# Side-chain changes in a minibinder against ThiS

The target is the sulfur carrier protein ThiS from Verrucomicrobiae. Its binding site spans a face of β-strands, neighbouring loops and a short helix, which a 76-residue minibinder approached with its second and third helices.

Target sequence: MKITINGEEREFAVEVDSVPLEELLRRHLELGDAPVLVEQNGKALLKKEFSNAQISEGDVLEIVRMVAGG

Starting binder: SVLEEIEEILEEPEGSLEDYERLWRRLIRITRRLNREEWESMSEEERRIVKSEFEYAIRYLEERIEEARRRRRRRR

Predicted starting complex, target first:
Amino acid sequence: MKITINGEEREFAVEVDSVPLEELLRRHLELGDAPVLVEQNGKALLKKEFSNAQISEGDVLEIVRMVAGG
Amino acid sequence: SVLEEIEEILEEPEGSLEDYERLWRRLIRITRRLNREEWESMSEEERRIVKSEFEYAIRYLEERIEEARRRRRRRR
Repeated sequence: MKITINGEEREFAVEVDSVPLEELLRRHLELGDAPVLVEQNGKALLKKEFSNAQISEGDVLEIVRMVAGG
Repeated sequence: SVLEEIEEILEEPEGSLEDYERLWRRLIRITRRLNREEWESMSEEERRIVKSEFEYAIRYLEERIEEARRRRRRRR
């Protein structure tokens, strides 16, 4: 599956048509409770939509997590 | 400052869905800048305030976008 995350093409060794957003977030971001902002194909993806959101071949994502203090 | 930029987002007049989507994108850019360079220059108190304001701004925009989308919802 090929998608773009934060302007960089990524190819995942996943042999499926789509992946749950929450699985992708786990792989892309370290596990944490900090707020995350997501755009999917130029459209804001709201936190309440995360559990039902699916990421498909060719999607363009912007994903950012606030890195709290360090 | 990041706090001023967040407050500007919250003070934007009522707008279209596209306006709120643009503000969402602006918030993403602020977060990236904060992560890259501004956390290190802040005290613990400043970090706490920024985090609180950020979480509020996210919820604010989510509610505005959700409302705007409901008003545009059509069968298709």

Every structure and every verdict on binding here was computed, not measured. Each variant was built from and compared with the reference, the best design up to that point.

## p.Ile28Gln, p.Asn35Ile and p.Ile65Met

It would seem that these changes left predicted affinity much lower. Gln28, on helix 2, still met the target's Leu37 and Val64, but placed a polar amide against hydrophobic side chains. Further along that helix, Ile35 could not reproduce asparagine's hydrogen bonds to the backbone of target Arg65 and Val67. Met65, on helix 3, kept its contact with target Leu46.

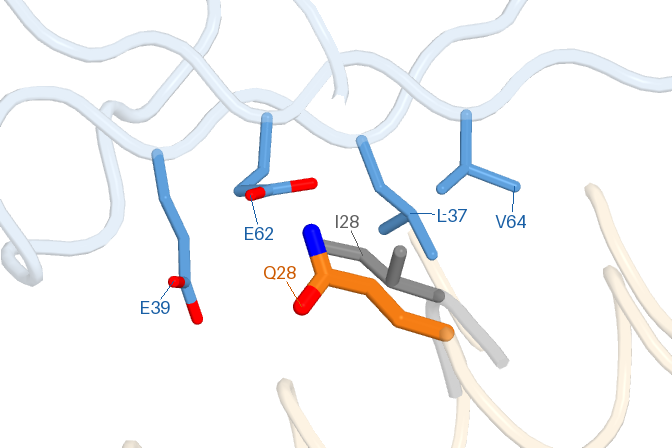
p.Ile28Gln near target Leu37, Glu39, Glu62 and Val64, with the old side chain gray, the new one orange and target residues blue. Dashes in these pictures mark polar contacts in a single prediction; the text counts only contacts that most of the models share.

## p.Glu18Asp, p.Glu21Gln and p.Arg47Gln

Probably, this variant bound about as tightly as the reference, going by the prediction. Gln21, early in helix 2, kept glutamate's contacts with target Lys43 and Ala44 and added hydrogen bonds to target Glu39 and the Gly42 backbone, without net benefit. Position 18 had no steady contact either way, and Gln47 only grazed target Gly69, where arginine had rested.

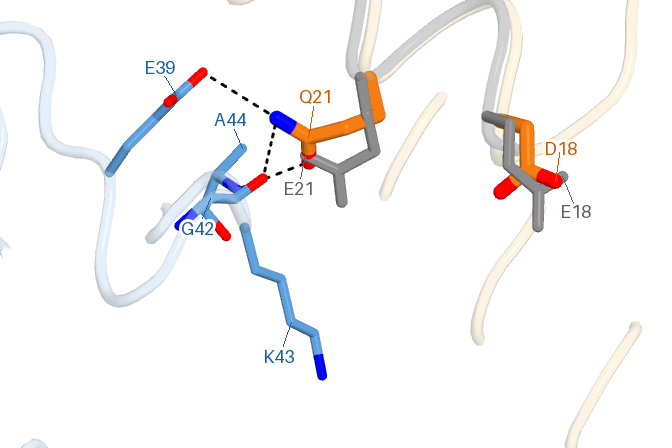
p.Glu21Gln and p.Glu18Asp with target Glu39, Gly42, Lys43 and Ala44.

## p.Glu21Gln, p.Arg32Ala and p.Asn35Glu

These changes seemed to do little to predicted binding. Ala32 gave up arginine's hydrogen bond to target Asn6 and salt bridge to target Glu62. Glu35 lost asparagine's backbone bonds, and Gln21 only brushed the target this time. The contacts do not explain why so much loss was tolerated.

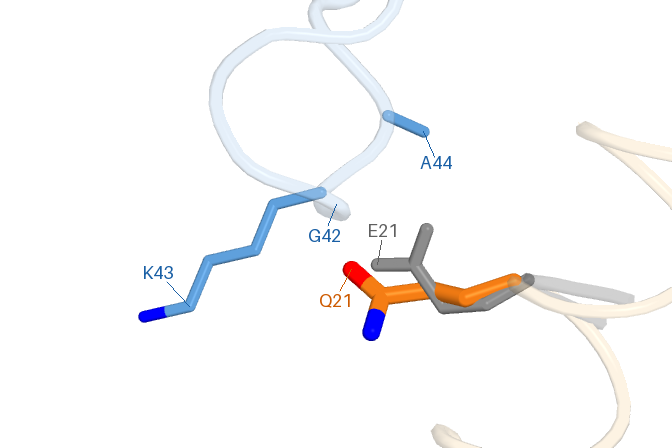
p.Glu21Gln beside target Gly42, Lys43 and Ala44.

## p.Arg25Glu, p.Asn35Asp and p.Ile65Glu

I'd call this variant a heavy loser for predicted binding. It could not be placed confidently, so only the old contacts offer clues. Arg25 had formed a salt bridge with target Glu39, which glutamate would probably repel. The other changes put negative charges beside the target's backbone and its hydrophobic Leu46.

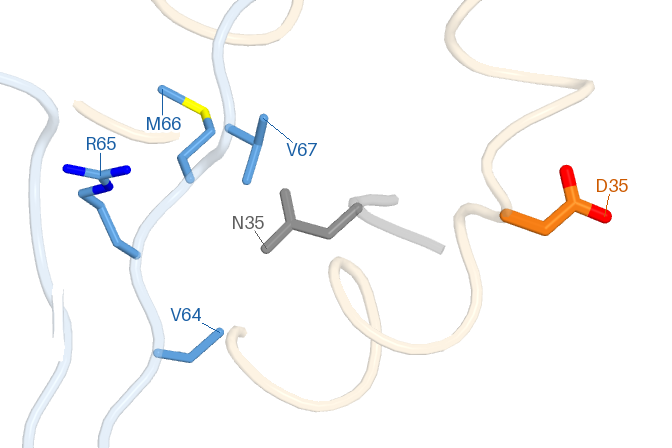
p.Asn35Asp laid onto the reference pose, with target Val64, Arg65, Met66 and Val67.

## p.Ile28Met, p.Ile65Ala and p.Arg69Tyr

It would seem that this trio sharply lowered predicted affinity, and its position on the target was uncertain. Alanine probably left target Leu46 less covered, and tyrosine could not replace Arg69's salt bridge to target Glu49. Met28 swapped a branched side chain for a flexible one over the target's strands.

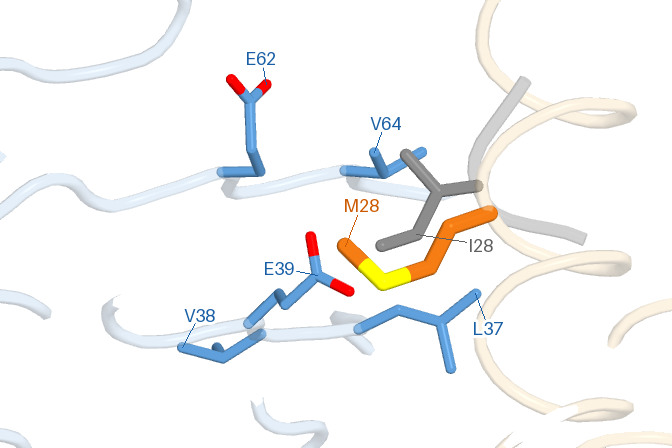
p.Ile28Met with target Leu37, Val38, Glu39, Glu62 and Val64.

## p.Ile28Thr, p.Glu55Asp and p.Ile65Phe

Probably, this variant bound far less tightly, according to the model. The smaller Thr28 reached target Val64 but no longer Leu37. Asp55 stayed against target Pro35, while Phe65 touched target Ala44 as well as Leu46. Elsewhere, the binder's Trp39 lost hold of target Val67. Thinner coverage of hydrophobic residues may have been the cost.

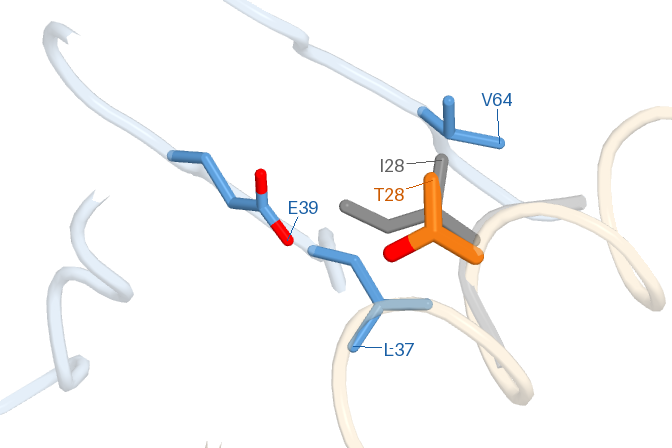
p.Ile28Thr with target Leu37, Glu39 and Val64.

## p.Glu21Ile, p.Leu27Ile and p.Leu34Phe

These helix 2 changes seemed to hurt predicted binding badly. Ile21, unable to hydrogen-bond through its side chain, left target Lys43 and Ala44. Ile27 drew back from target Leu37, and Phe34 shifted from target Met66 to Val67. The binder's Thr31 and Trp39 also lost Met66, suggesting that shape mattered even among hydrophobic residues.

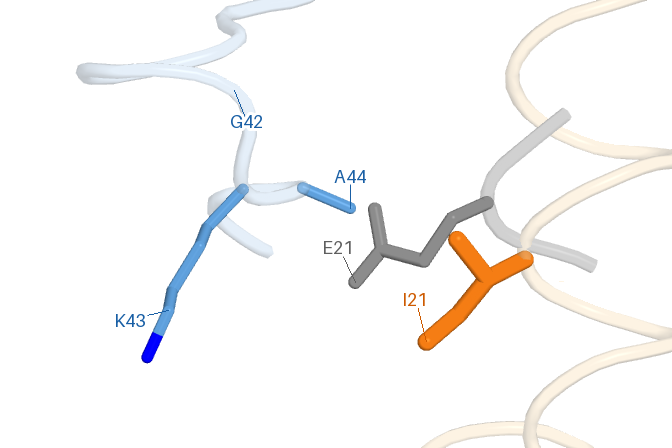
p.Glu21Ile with target Gly42, Lys43 and Ala44.

## p.Glu21Lys, p.Arg25Tyr and p.Trp39Thr

I'd call this combination a major loser in the predictions, with no reliable placement on the target. Lys21 brought a positive charge toward target Lys43, and Tyr25 removed the charge that had paired with target Glu39. Threonine was probably too small to replace Trp39's ring against target Met66 and Val67.

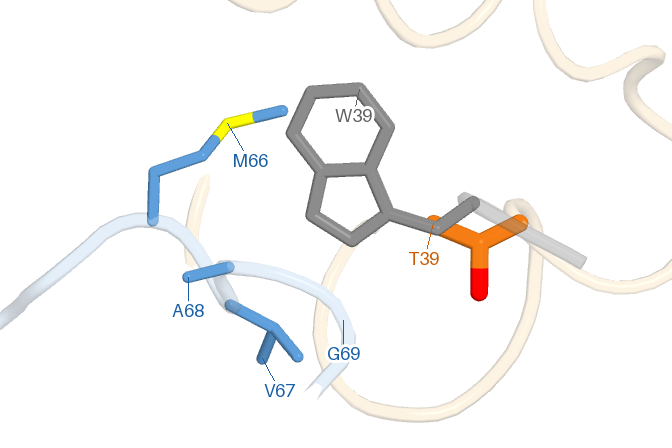
p.Trp39Thr with target Met66, Val67, Ala68 and Gly69.

## p.Arg47Gln, p.Glu66Asp and p.Arg76Gln

It would seem that these changes raised predicted affinity, and the variant became the reference. On helix 3, the shorter Asp66 kept glutamate's salt bridge to target Lys48. Gln47 let go of target Gly69, and terminal position 76 had no steady contact before or after. Removing two arginines might have suited the nearby target lysines, but the contacts do not explain the gain.

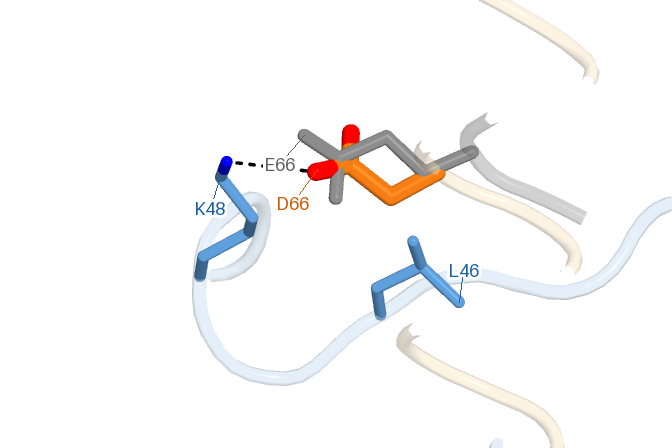
p.Glu66Asp with target Leu46 and Lys48.

## p.Glu21Asp, p.Glu55Gln and p.Arg69Leu

Probably, this variant bound less tightly than the new reference, as modelled. Asp21 preserved glutamate's contacts, while Gln55 eased away from target Pro35. Leu69 lost both arginine's salt bridge to target Glu49 and its hydrogen bond to the target's Ala44 backbone, making it the likeliest cause.

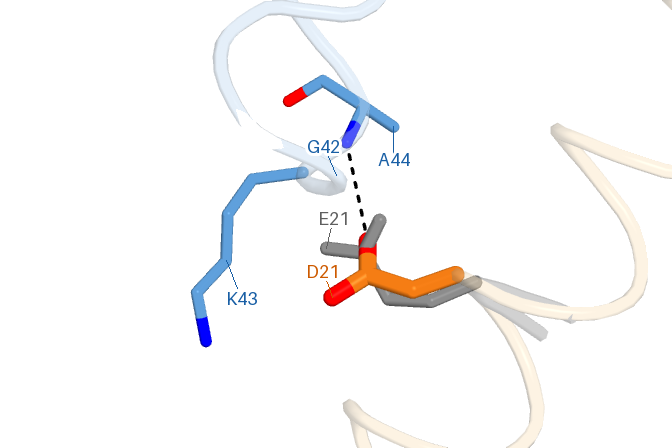
p.Glu21Asp with target Gly42, Lys43 and Ala44.

## p.Glu21Leu, p.Arg32Ala and p.Asp66Glu

These changes seemed to hurt predicted binding severely. Leu21 lost the hydrogen bond to the target's Ala44 backbone, and Ala32 again shed its polar contacts. Glu66 kept the salt bridge to target Lys48. Because Ala32 and Glu66 had been tolerated together earlier, suspicion fell on a hydrophobic residue at position 21.

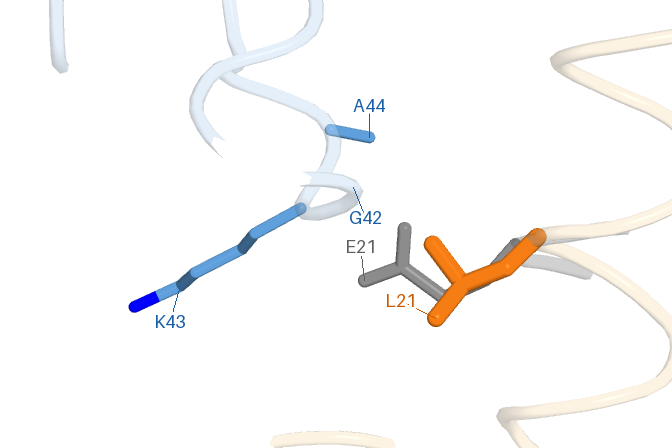
p.Glu21Leu with target Gly42, Lys43 and Ala44.

## p.Arg32Leu, p.Ile58Ser and p.Asp66Tyr

I'd call this set a loser for predicted binding. Leu32 traded polar bonds for contact with target Val64. Ser58, on helix 3, largely vacated the hydrophobic surface of target Pro35 and Leu37 that isoleucine had covered. Tyr66 leaned on target Lys48 without pairing its charge. Any of these could have contributed.

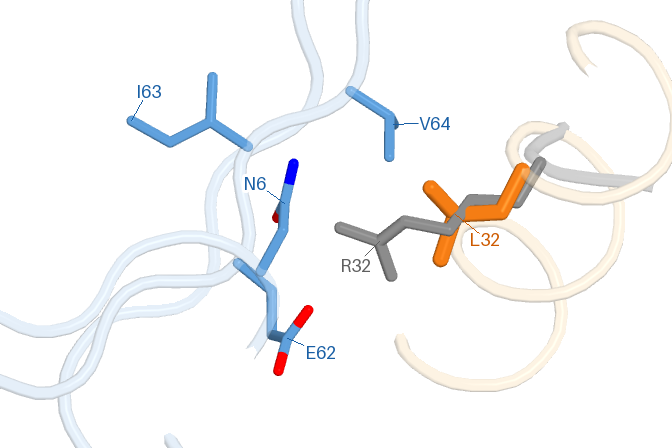
p.Arg32Leu with target Asn6, Glu62, Ile63 and Val64.

## p.Glu21Gln, p.Lys51Phe and p.Ala57Val

It would seem that this trio left predicted affinity higher, and it became the reference. On helix 3, Lys51 had touched only target Met66, whereas phenylalanine's ring also covered target Ala34 and Pro35. Gln21 again bonded to target Glu39 and Gly42, and Val57 made no steady contact. Since Gln21 had appeared in two neutral variants, Phe51 was the likeliest contributor, though it was not tested alone.

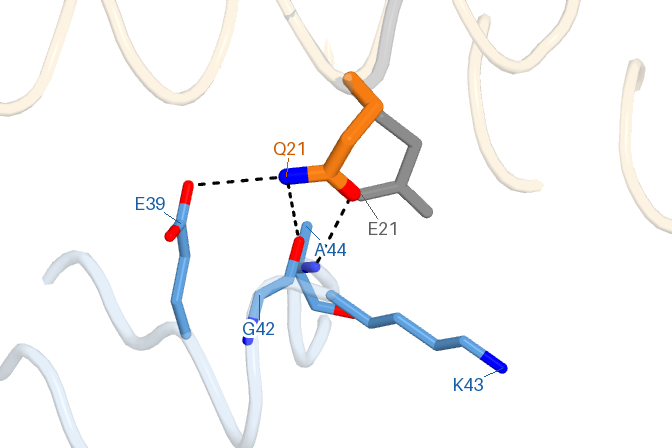
p.Glu21Gln with target Glu39, Gly42, Lys43 and Ala44.

## p.Ile28Met, p.Arg32Ala and p.Glu40Ala

Probably, these changes loosened binding, judging by the prediction. Met28 kept isoleucine's partners and also reached target Val38 and Glu62, but touching more residues need not mean fitting better. Ala32 lost its bonds to target Asn6 and Glu62, and position 40 stayed outside the interface. Ala32's earlier tolerance tentatively implicated methionine.

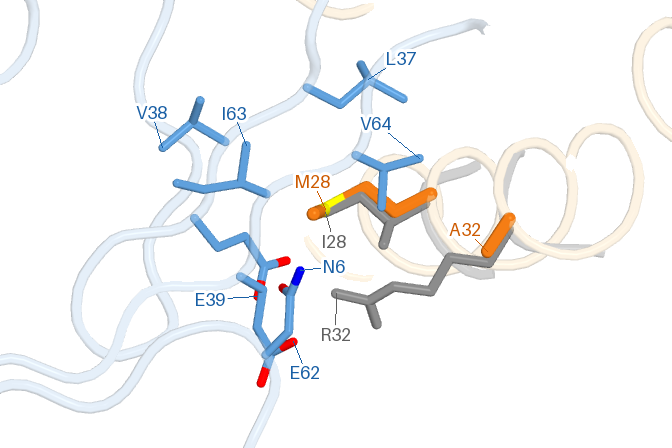
p.Ile28Met and p.Arg32Ala with target Asn6, Leu37, Glu39, Glu62 and Val64.

## p.Arg32Ala, p.Asn35Glu and p.Trp39Met

This combination seemed to hurt predicted binding. Ala32 and Glu35 again lost their polar bonds, and Met39 made no steady contact where tryptophan had covered target Met66 and Val67. The first two changes had shared a neutral variant, which pointed to the missing ring, although the background differed.

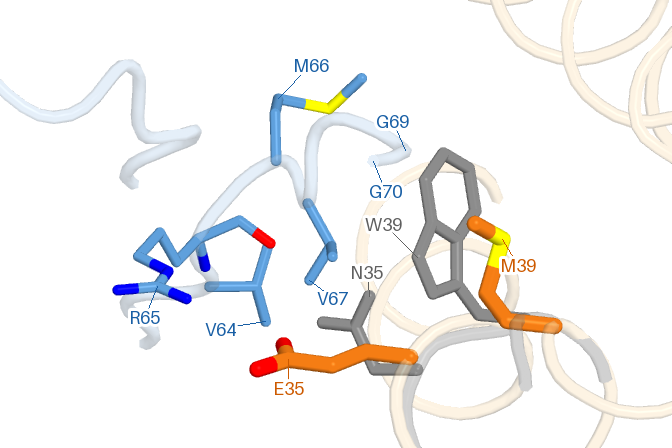
p.Asn35Glu and p.Trp39Met with target Arg65, Met66, Val67 and their neighbours.

## p.Leu27Phe, p.Asn35Phe and p.Phe51Asp

I'd call this variant a loser for predicted affinity. Phe27 retained contact with target Leu37, and Phe35 touched target Val67 but lost asparagine's backbone bonds. Asp51 abandoned target Ala34, Pro35 and Met66, a nonpolar patch that probably suited a small, charged side chain poorly.

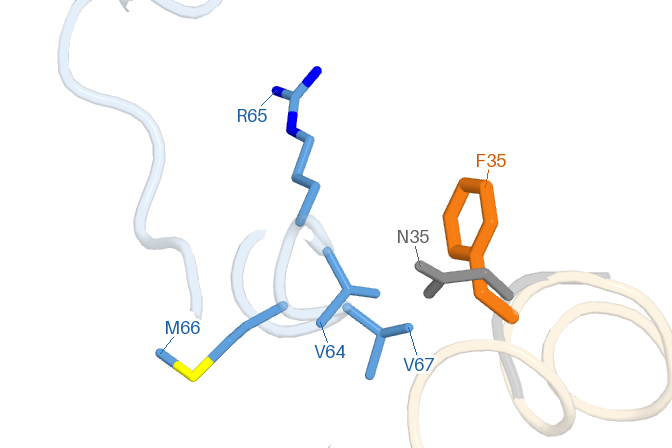
p.Asn35Phe with target Val64, Arg65, Met66 and Val67.

## p.Leu27Lys, p.Leu34Ile and p.Phe51Leu

It would seem that these changes left predicted affinity far lower. Lys27 still met target Leu37 but brought a charge to that hydrophobic spot. Ile34 kept target Met66, as did Leu51, which no longer reached target Ala34 or Pro35. The misplaced charge and the lost ring were both plausible causes.

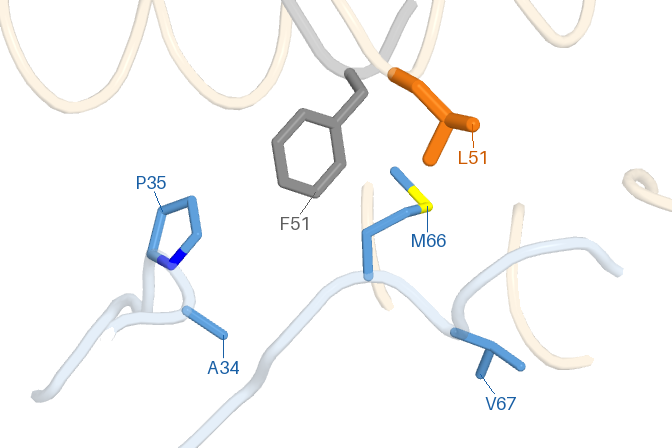
p.Phe51Leu with target Ala34, Pro35, Met66 and Val67.

## The resulting design and what ThiS asks of a binder

The best design carried p.Glu21Gln, p.Arg47Gln, p.Lys51Phe, p.Ala57Val, p.Glu66Asp and p.Arg76Gln. It was predicted to bind better than the start, with a confidently modelled interface.

Final binder: SVLEEIEEILEEPEGSLEDYQRLWRRLIRITRRLNREEWESMSEEEQRIVFSEFEYVIRYLEERIDEARRRRRRRQ

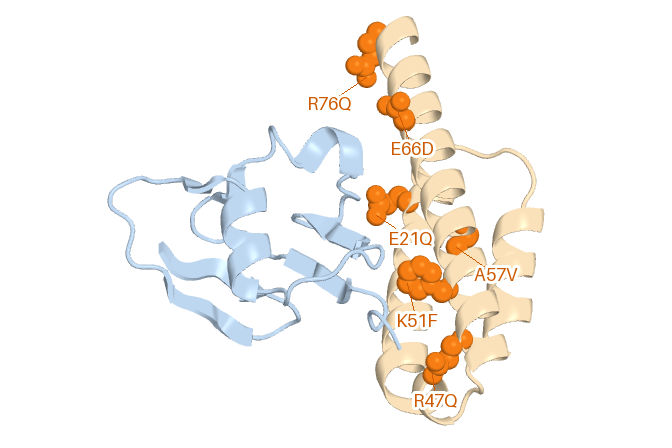
The final complex, with the target pale blue, the binder pale orange and side chains that differ from the start as orange spheres.

Because changes always came in groups, preferences at single positions remain inferences. The predictions favored a well-fitted hydrophobic centre, with binder Leu27, Ile28 and Ile58 over target Leu37, and binder Leu34, Trp39 and Phe51 around target Met66. Binder Ile65 covered target Leu46, and every variant that replaced it fared far worse. Binder Trp24, never varied, touched target Leu37 and bonded to the Val38 backbone.

Around this centre, the predictions favored polar partners: glutamine or glutamate at binder position 21 for the target's Ala44 backbone, arginines at 25 and 69 for target Glu39 and Glu49, and an acidic residue at 66 for target Lys48. Binder Arg32 and Asn35 made well-matched bonds, though one variant lost both at little predicted cost.

The predictions argued against hydrophobic residues at binder position 21, polar or charged ones in the centre, smaller replacements for the rings at 39 and 51, and even conservative swaps of the isoleucines at 28 and 65.